# Fitting a minibinder to a helical site on a DUF3906 family protein

This site on a DUF3906 family protein poses a mixed chemical problem. A helix presents tyrosines, aliphatic side chains and a methionine, with glutamates scattered among them and in a nearby loop. A binder has to cover the nonpolar surface while leaving the polar groups either solvated or paired.

Target sequence: MKFYKVTSEGIWTTIKVIAANSEYEAIGYFVMENQKEGNELEEISVQTMEPNEKIEWECIGFPVYKTVEEIYKKKESKSIPCIVVGLLEN

Starting design, a 66-residue minibinder: QSILEEDPPEGLRAVYSIEPVELNGEIRNYYVVEFSLETKDGREVLAWTIFDENEKLVKTIEEVKN

Predicted structure:
Amino acid sequence: MKFYKVTSEGIWTTIKVIAANSEYEAIGYFVMENQKEGNELEEISVQTMEPNEKIEWECIGFPVYKTVEEIYKKKESKSIPCIVVGLLEN
Amino acid sequence: QSILEEDPPEGLRAVYSIEPVELNGEIRNYYVVEFSLETKDGREVLAWTIFDENEKLVKTIEEVKN
Repeated sequence: MKFYKVTSEGIWTTIKVIAANSEYEAIGYFVMENQKEGNELEEISVQTMEPNEKIEWECIGFPVYKTVEEIYKKKESKSIPCIVVGLLEN
Repeated sequence: QSILEEDPPEGLRAVYSIEPVELNGEIRNYYVVEFSLETKDGREVLAWTIFDENEKLVKTIEEVKN
């Protein structure tokens, strides 16, 4: 299992970090979940992420960061594939 | 059923559908995601990922272009 940052770049940018067993599983899951929401997907890219890679978790006057694996470990359901964290455009 | 109008060697193209698929002698509706991507060594791969009704990956099909 690895973490994948999957990005759709169009008029709106959609970014999700997905825990999956392969790059293909991560992309397929990303597309399936976004299509269920009715989101149009355009240019899709994927990057493998290290478990210790930091993500801006919140900004309370200054950024607070958590690693990808910290966020994943706190999930109640750790099914594979799953969305670890999503970044909404706007 | 194309999300993109142009054939994309340069961009990831993804197509989503719900298809009846026969696996192990049974026909069920699956989520089928077709996409293309470029590998690190510059080859194009066409891929299909098939998820069951529980959103679990049950099959991956790939075709590598030379």

Nothing here was measured at the bench; the structures and all effects on binding are computed. The starting design lays its strands across the target helix, with binder F35, L37 and T49 against target Y24, and binder Y16, Y31 and F51 against target M32. Each step mutates the running best, initially this design, and is compared with it. All mutations are in the binder.

## 1. E55→Y

E55→Y leaves predicted binding essentially unchanged. The loop glutamate lies against target Y29 and M32 and forms a salt bridge with K36, but sits near the like charge of E33. Tyrosine keeps the packing, removes that repulsion and hydrogen-bonds to K36, so the gains and losses may cancel. The starting design stays.

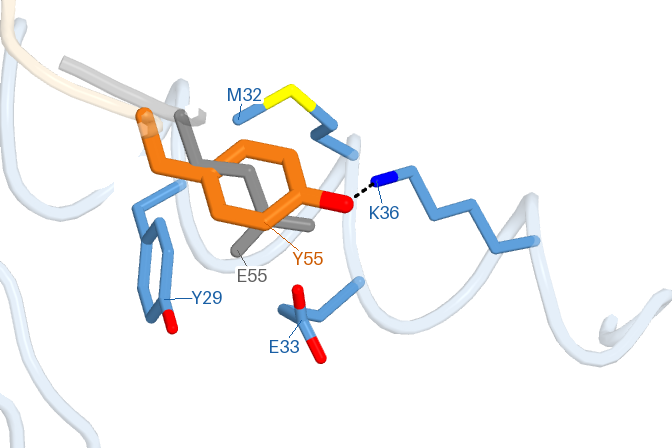
E55→Y beside target Y29, M32, E33 and K36, with the old side chain gray, the new one orange and target residues blue. Here and below, any dashes link polar atoms that lie close in one sampled model; only those that persist from model to model count as bonds in the text.

## 2. E55→W

E55→W is predicted to be very harmful. The complex cannot be modelled reliably, so there are no new contacts to interpret. Since tyrosine is tolerated, the size or shape of the indole is a likelier cause than the missing salt bridge.

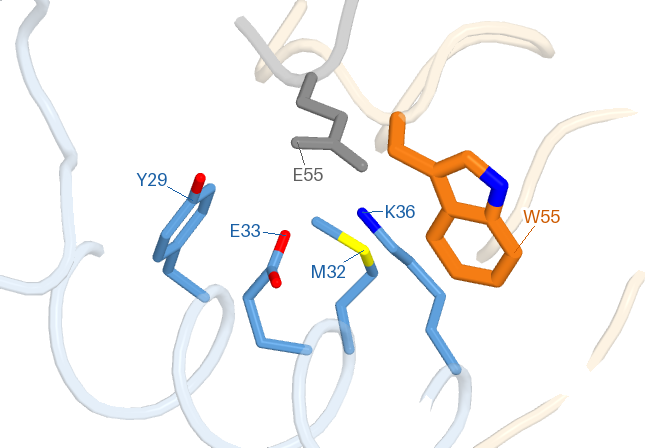
E55→W with target Y29, M32, E33 and K36.

## 3. T49→A

With T49→A, predicted binding is improved. Threonine on the third strand rests against target Y24, whereas alanine only grazes it. Binder S2 and L4 now reach that ring, and L4 also meets target E23, although some packing against target V31, M32 and K36 is lost. The smaller side chain may let the binder's N-terminus settle around Y24. This becomes the running best.

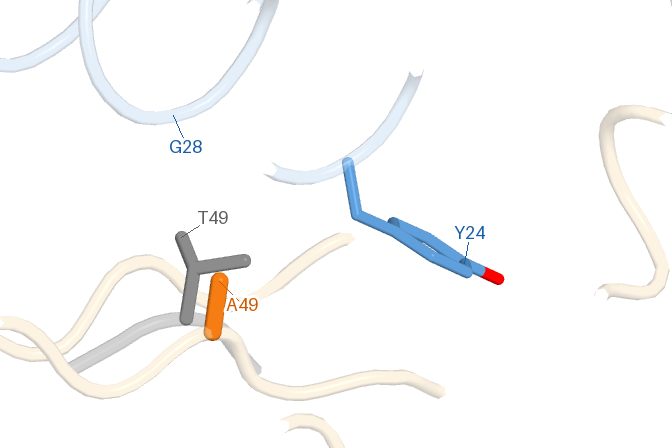
T49→A with target Y24 and G28.

## 4. Y16→R

Y16→R reduces predicted binding. The first-strand tyrosine covers target M32 and Q35, with a backbone hydrogen bond to Q35. Arginine still meets M32 and hydrogen-bonds to Q35, but no longer packs against the glutamine. A flexible, charged side chain is probably a poorer cover for this patch.

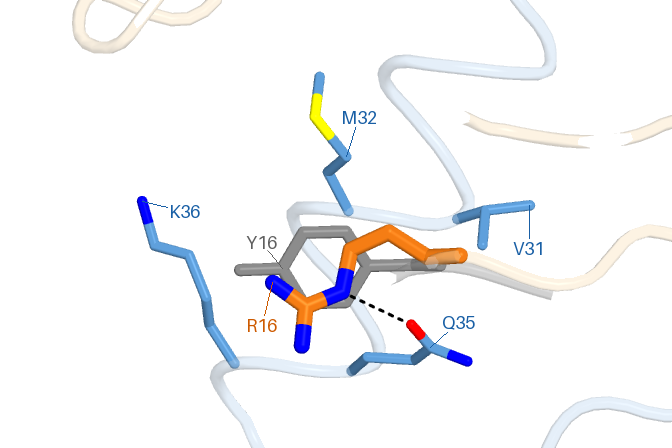
Y16→R with target V31, M32, Q35 and K36.

## 5. R13→G

R13→G is predicted to be harmful. The arginine only brushes target E42, and glycine makes no lasting contact. Elsewhere, binder S2 and L4 leave the target, while L37 and Y31 gain packing. With so little direct contact at stake, I suspect that glycine loosens the first strand.

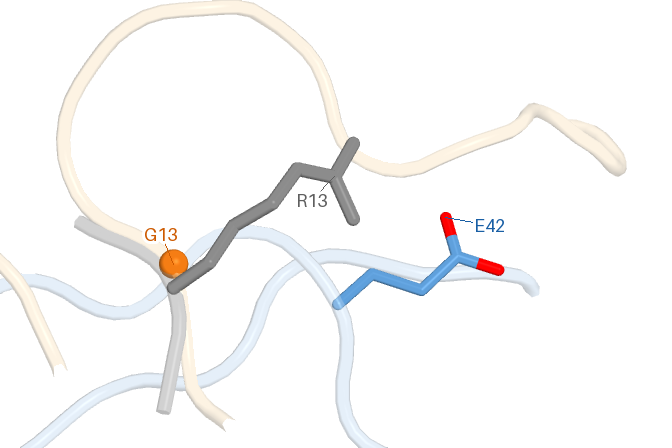
R13→G with target E42.

## 6. A47→I

Predicted binding is reduced by A47→I. Both side chains reach target Y24 from the third strand, so the contacts do not explain the loss. There may be too little room beside the ring for a branched residue.

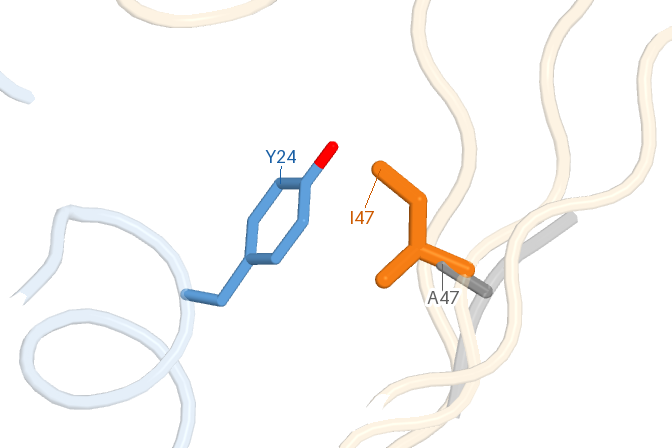
A47→I with target Y24.

## 7. V33→S

V33→S is harmful in the prediction. The second-strand valine sits over target G28 and V31, where glycine leaves the helix backbone exposed. Serine keeps both contacts and hydrogen-bonds to the G28 backbone, while packing shifts elsewhere and binder S2 and L4 lose target Y24. The new bond probably fails to repay the cost of burying a hydroxyl.

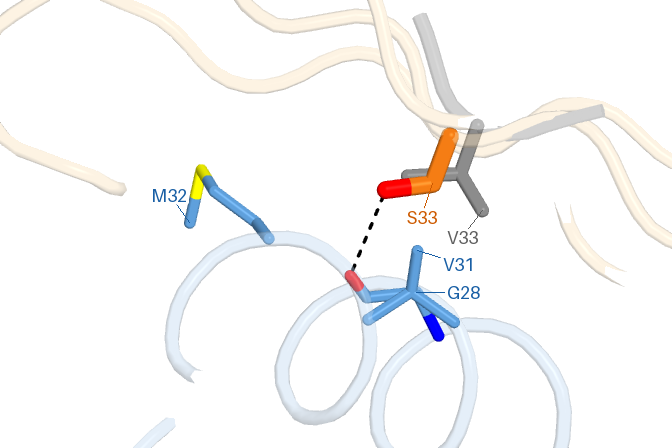
V33→S with target G28, V31 and M32.

## 8. E5→Q

E5→Q is predicted to be harmless, with no clear gain. Glutamine in this loop stays against target E23, shedding both the charge repulsion and a backbone hydrogen bond. These changes may offset each other, and the running best keeps E5.

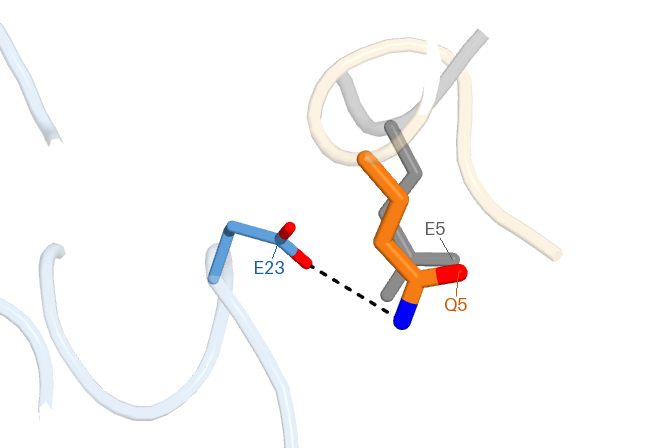
E5→Q with target E23.

## 9. Y16→H + F35→W + A47→T

Together, Y16→H + F35→W + A47→T greatly reduce predicted binding. Beforehand, binder Y16 covers target M32 and Q35, F35 covers target Y24 and I27, and A47 also meets Y24. Afterwards the binder has no dependable placement. Disturbing both ends of the site may be too much, but no single mutation can be blamed.

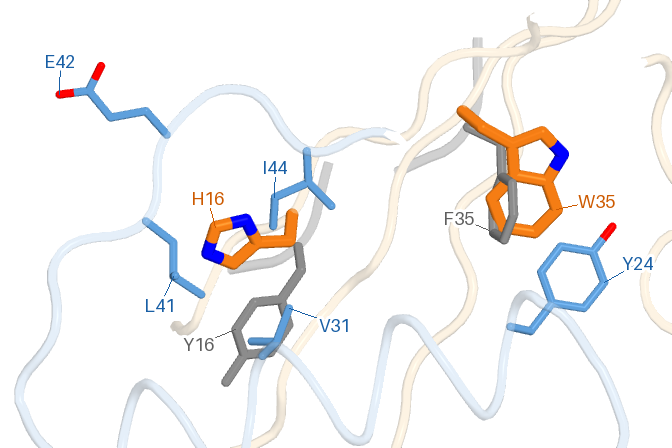
Y16→H + F35→W, with the old binder superimposed on the new pose, beside target Y24, V31, L41, E42 and I44.

## 10. Y16→L

Predicted binding is about the same after Y16→L. Leucine preserves the packing against target M32 and Q35 without the backbone hydrogen bond, and binder E5 loses its packing with target E23. Set beside the arginine result, this suggests that nonpolar coverage matters more than aromaticity here. The mutation is not kept.

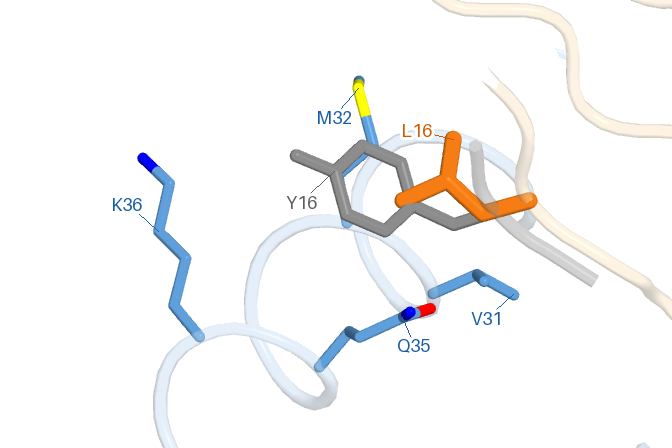
Y16→L with target V31, M32, Q35 and K36.

## 11. L4→Y

L4→Y is predicted to be harmful. Leucine in the N-terminal loop touches target E23 and Y24, whereas tyrosine touches E23 and V46. Binder S2 also leaves Y24, and E5 slips off E23. The larger ring seems to draw the loop out of place, which added packing at target V31 and Y29 does not make up for.

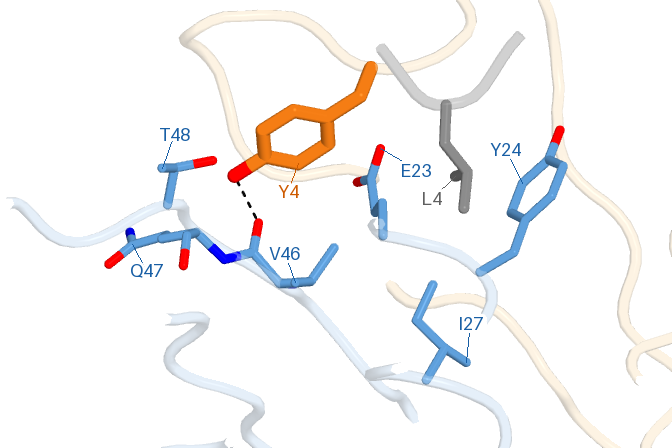
L4→Y with target E23, Y24, I27, V46, Q47 and T48.

## 12. D7→H + Y16→F + I18→V

The combination D7→H + Y16→F + I18→V is predicted to be helpful. Phenylalanine retains tyrosine's contacts with target M32 and Q35, including the backbone hydrogen bond, so the hydroxyl looks dispensable. Binder positions 7 and 18 make no persistent target contact before or after. Binder G11 gains a backbone hydrogen bond to target E43, while L12 loses target I27 and V33 loses target V31. The benefit cannot be assigned to one mutation, and all three join T49→A in the running best.

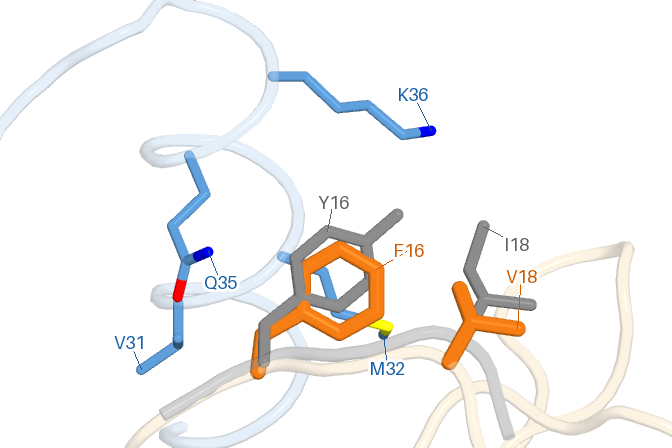
Y16→F + I18→V with target V31, M32, Q35 and K36.

## 13. L4→V

With L4→V, predicted binding is reduced. Valine still contacts target E23 and Y24. Binder R13 loses its packing with target E42, but L12, V33 and F35 gain contacts along the helix, so the contacts offer no clear explanation. The shorter, β-branched residue may fit less snugly than leucine.

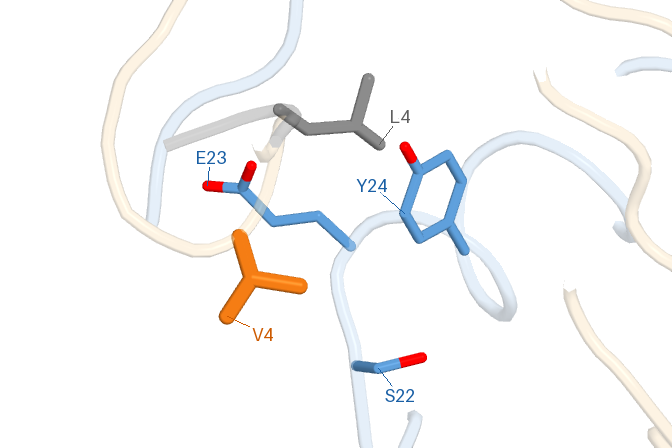
L4→V, with the old binder superimposed on the new pose, beside target S22, E23 and Y24.

## 14. L37→Y

L37→Y greatly improves predicted binding. In the running best, this second-strand leucine no longer has a stable contact with the target. Tyrosine both packs against target Y24 and hydrogen-bonds to it, plausibly because its longer reach and polar tip suit another phenol. Binder L12, V33 and F35 gain target I27, V31 and G28 respectively, although the same gains accompany L4→V and are unlikely to be sufficient. Binder G11 gives up its hydrogen bond to target E43, and R13 its salt bridge with target E42. The mutation is carried forward.

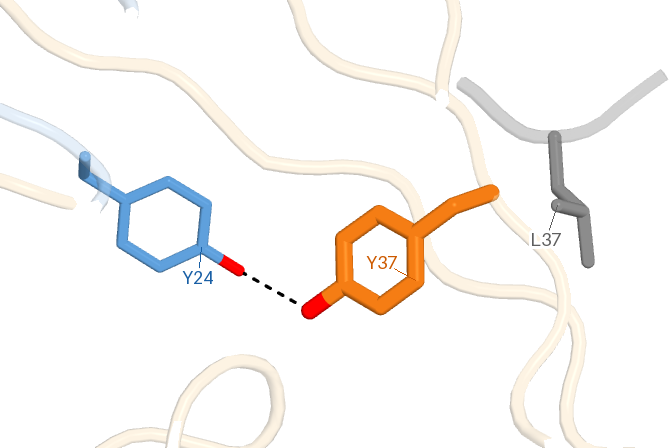
L37→Y with target Y24.

## 15. E5→S

E5→S leaves predicted binding roughly unchanged. Serine replaces glutamate's packing against target E23 with a hydrogen bond. As with glutamine, removing the charge brings no clear benefit, perhaps because water screens this edge of the interface. E5 stays.

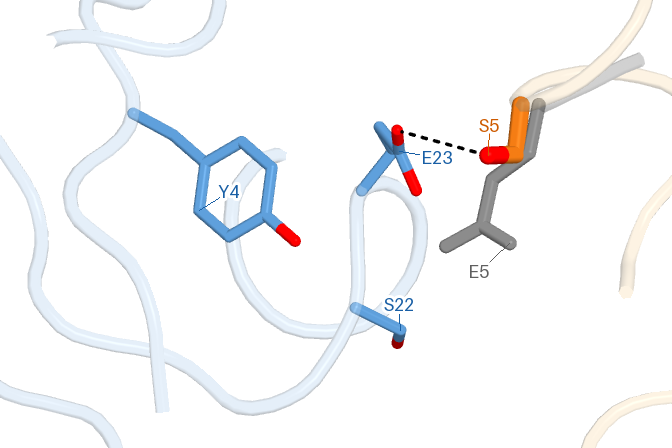
E5→S with target Y4, S22 and E23.

## 16. F35→N + Y37→M + T60→W

F35→N + Y37→M + T60→W is predicted to be severely harmful. Asparagine keeps target Y24 but lacks phenylalanine's contacts with I27 and G28. Methionine scarcely reaches Y24 and loses the hydrogen bond, while tryptophan on the fourth strand meets that ring as threonine does. Binder V33 also loses target V31. Removing two aromatic residues from the second strand is a plausible cause, though the three effects cannot be separated.

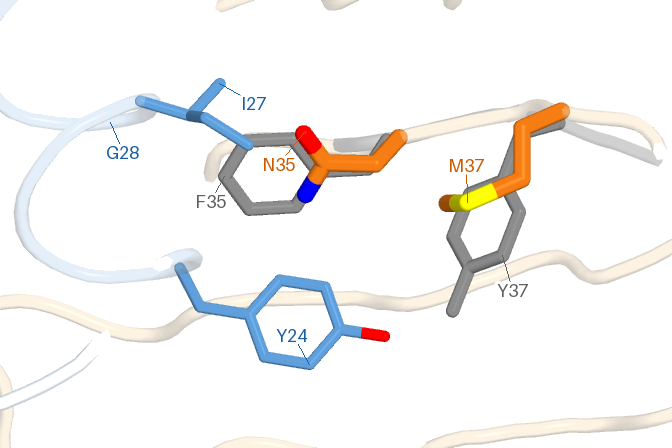
F35→N + Y37→M with target Y24, I27 and G28.

## 17. G11→K + V33→H + F51→Y

Predicted binding is sharply reduced by G11→K + V33→H + F51→Y. Lysine forms a salt bridge with target E43, which glycine hardly contacts. Histidine takes valine's place over target G28 and V31. Tyrosine keeps phenylalanine's packing against target E25, G28 and M32, adds Y24, and hydrogen-bonds to the Y24 and G28 backbone. More polar contacts appear elsewhere, while binder F35 loses target G28 and K56 loses its hydrogen bond to target I80. Burying polar groups against the helix may cost more than the new bonds return, as V33→S also suggests, but this step isolates no culprit.

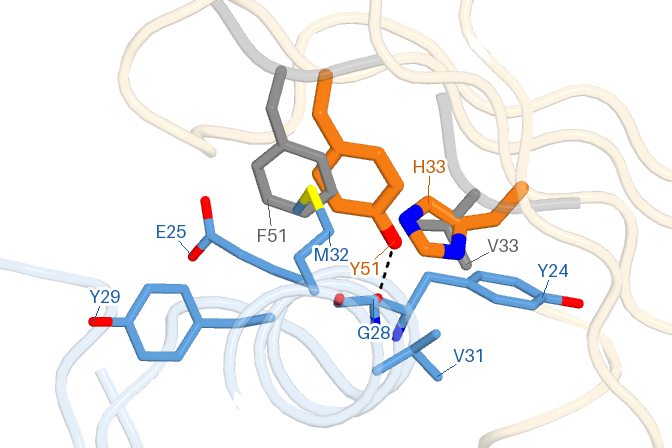
V33→H + F51→Y with target Y24, E25, G28, Y29, V31 and M32.

## The final design and what the target wants

The overall best is the design from step 14, which carries D7→H + Y16→F + I18→V + L37→Y + T49→A. Its predicted binding is greatly improved over the start, and its interface is modelled with confidence.

Final sequence: QSILEEHPPEGLRAVFSVEPVELNGEIRNYYVVEFSYETKDGREVLAWAIFDENEKLVKTIEEVKN

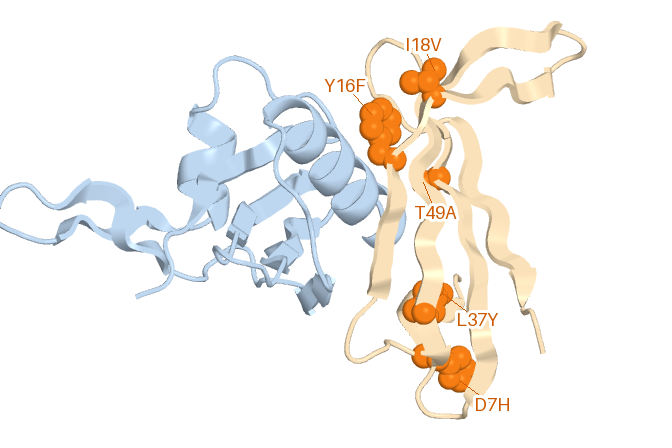
The final complex, with the target pale blue, the binder pale orange and side chains that differ from the start as orange spheres.

The predictions favor a close-fitting enclosure for target Y24. On the binder, that means a tyrosine at 37 to pack and hydrogen-bond, small alanines at 47 and 49, and leucine at 4 in preference to valine or tyrosine. Binder S2, F35, T60 and E62 complete the enclosure.

Along the helix, the predictions favor nonpolar cover. Binder V33, F35 and F51 lie over target G28, though the two phenylalanines were changed only alongside other mutations. Position 16 accepts phenylalanine, tyrosine or leucine against target M32 and Q35. Binder L12, never varied, adds backbone pairing with target I44.

Relieving like-charge contacts at binder positions 5 and 55 offers no clear predicted gain. The choices to avoid are arginine at 16, glycine in the strand at 13, tryptophan at 55, extra bulk at 47, and polar side chains over target G28 and V31, even when they can form a hydrogen bond.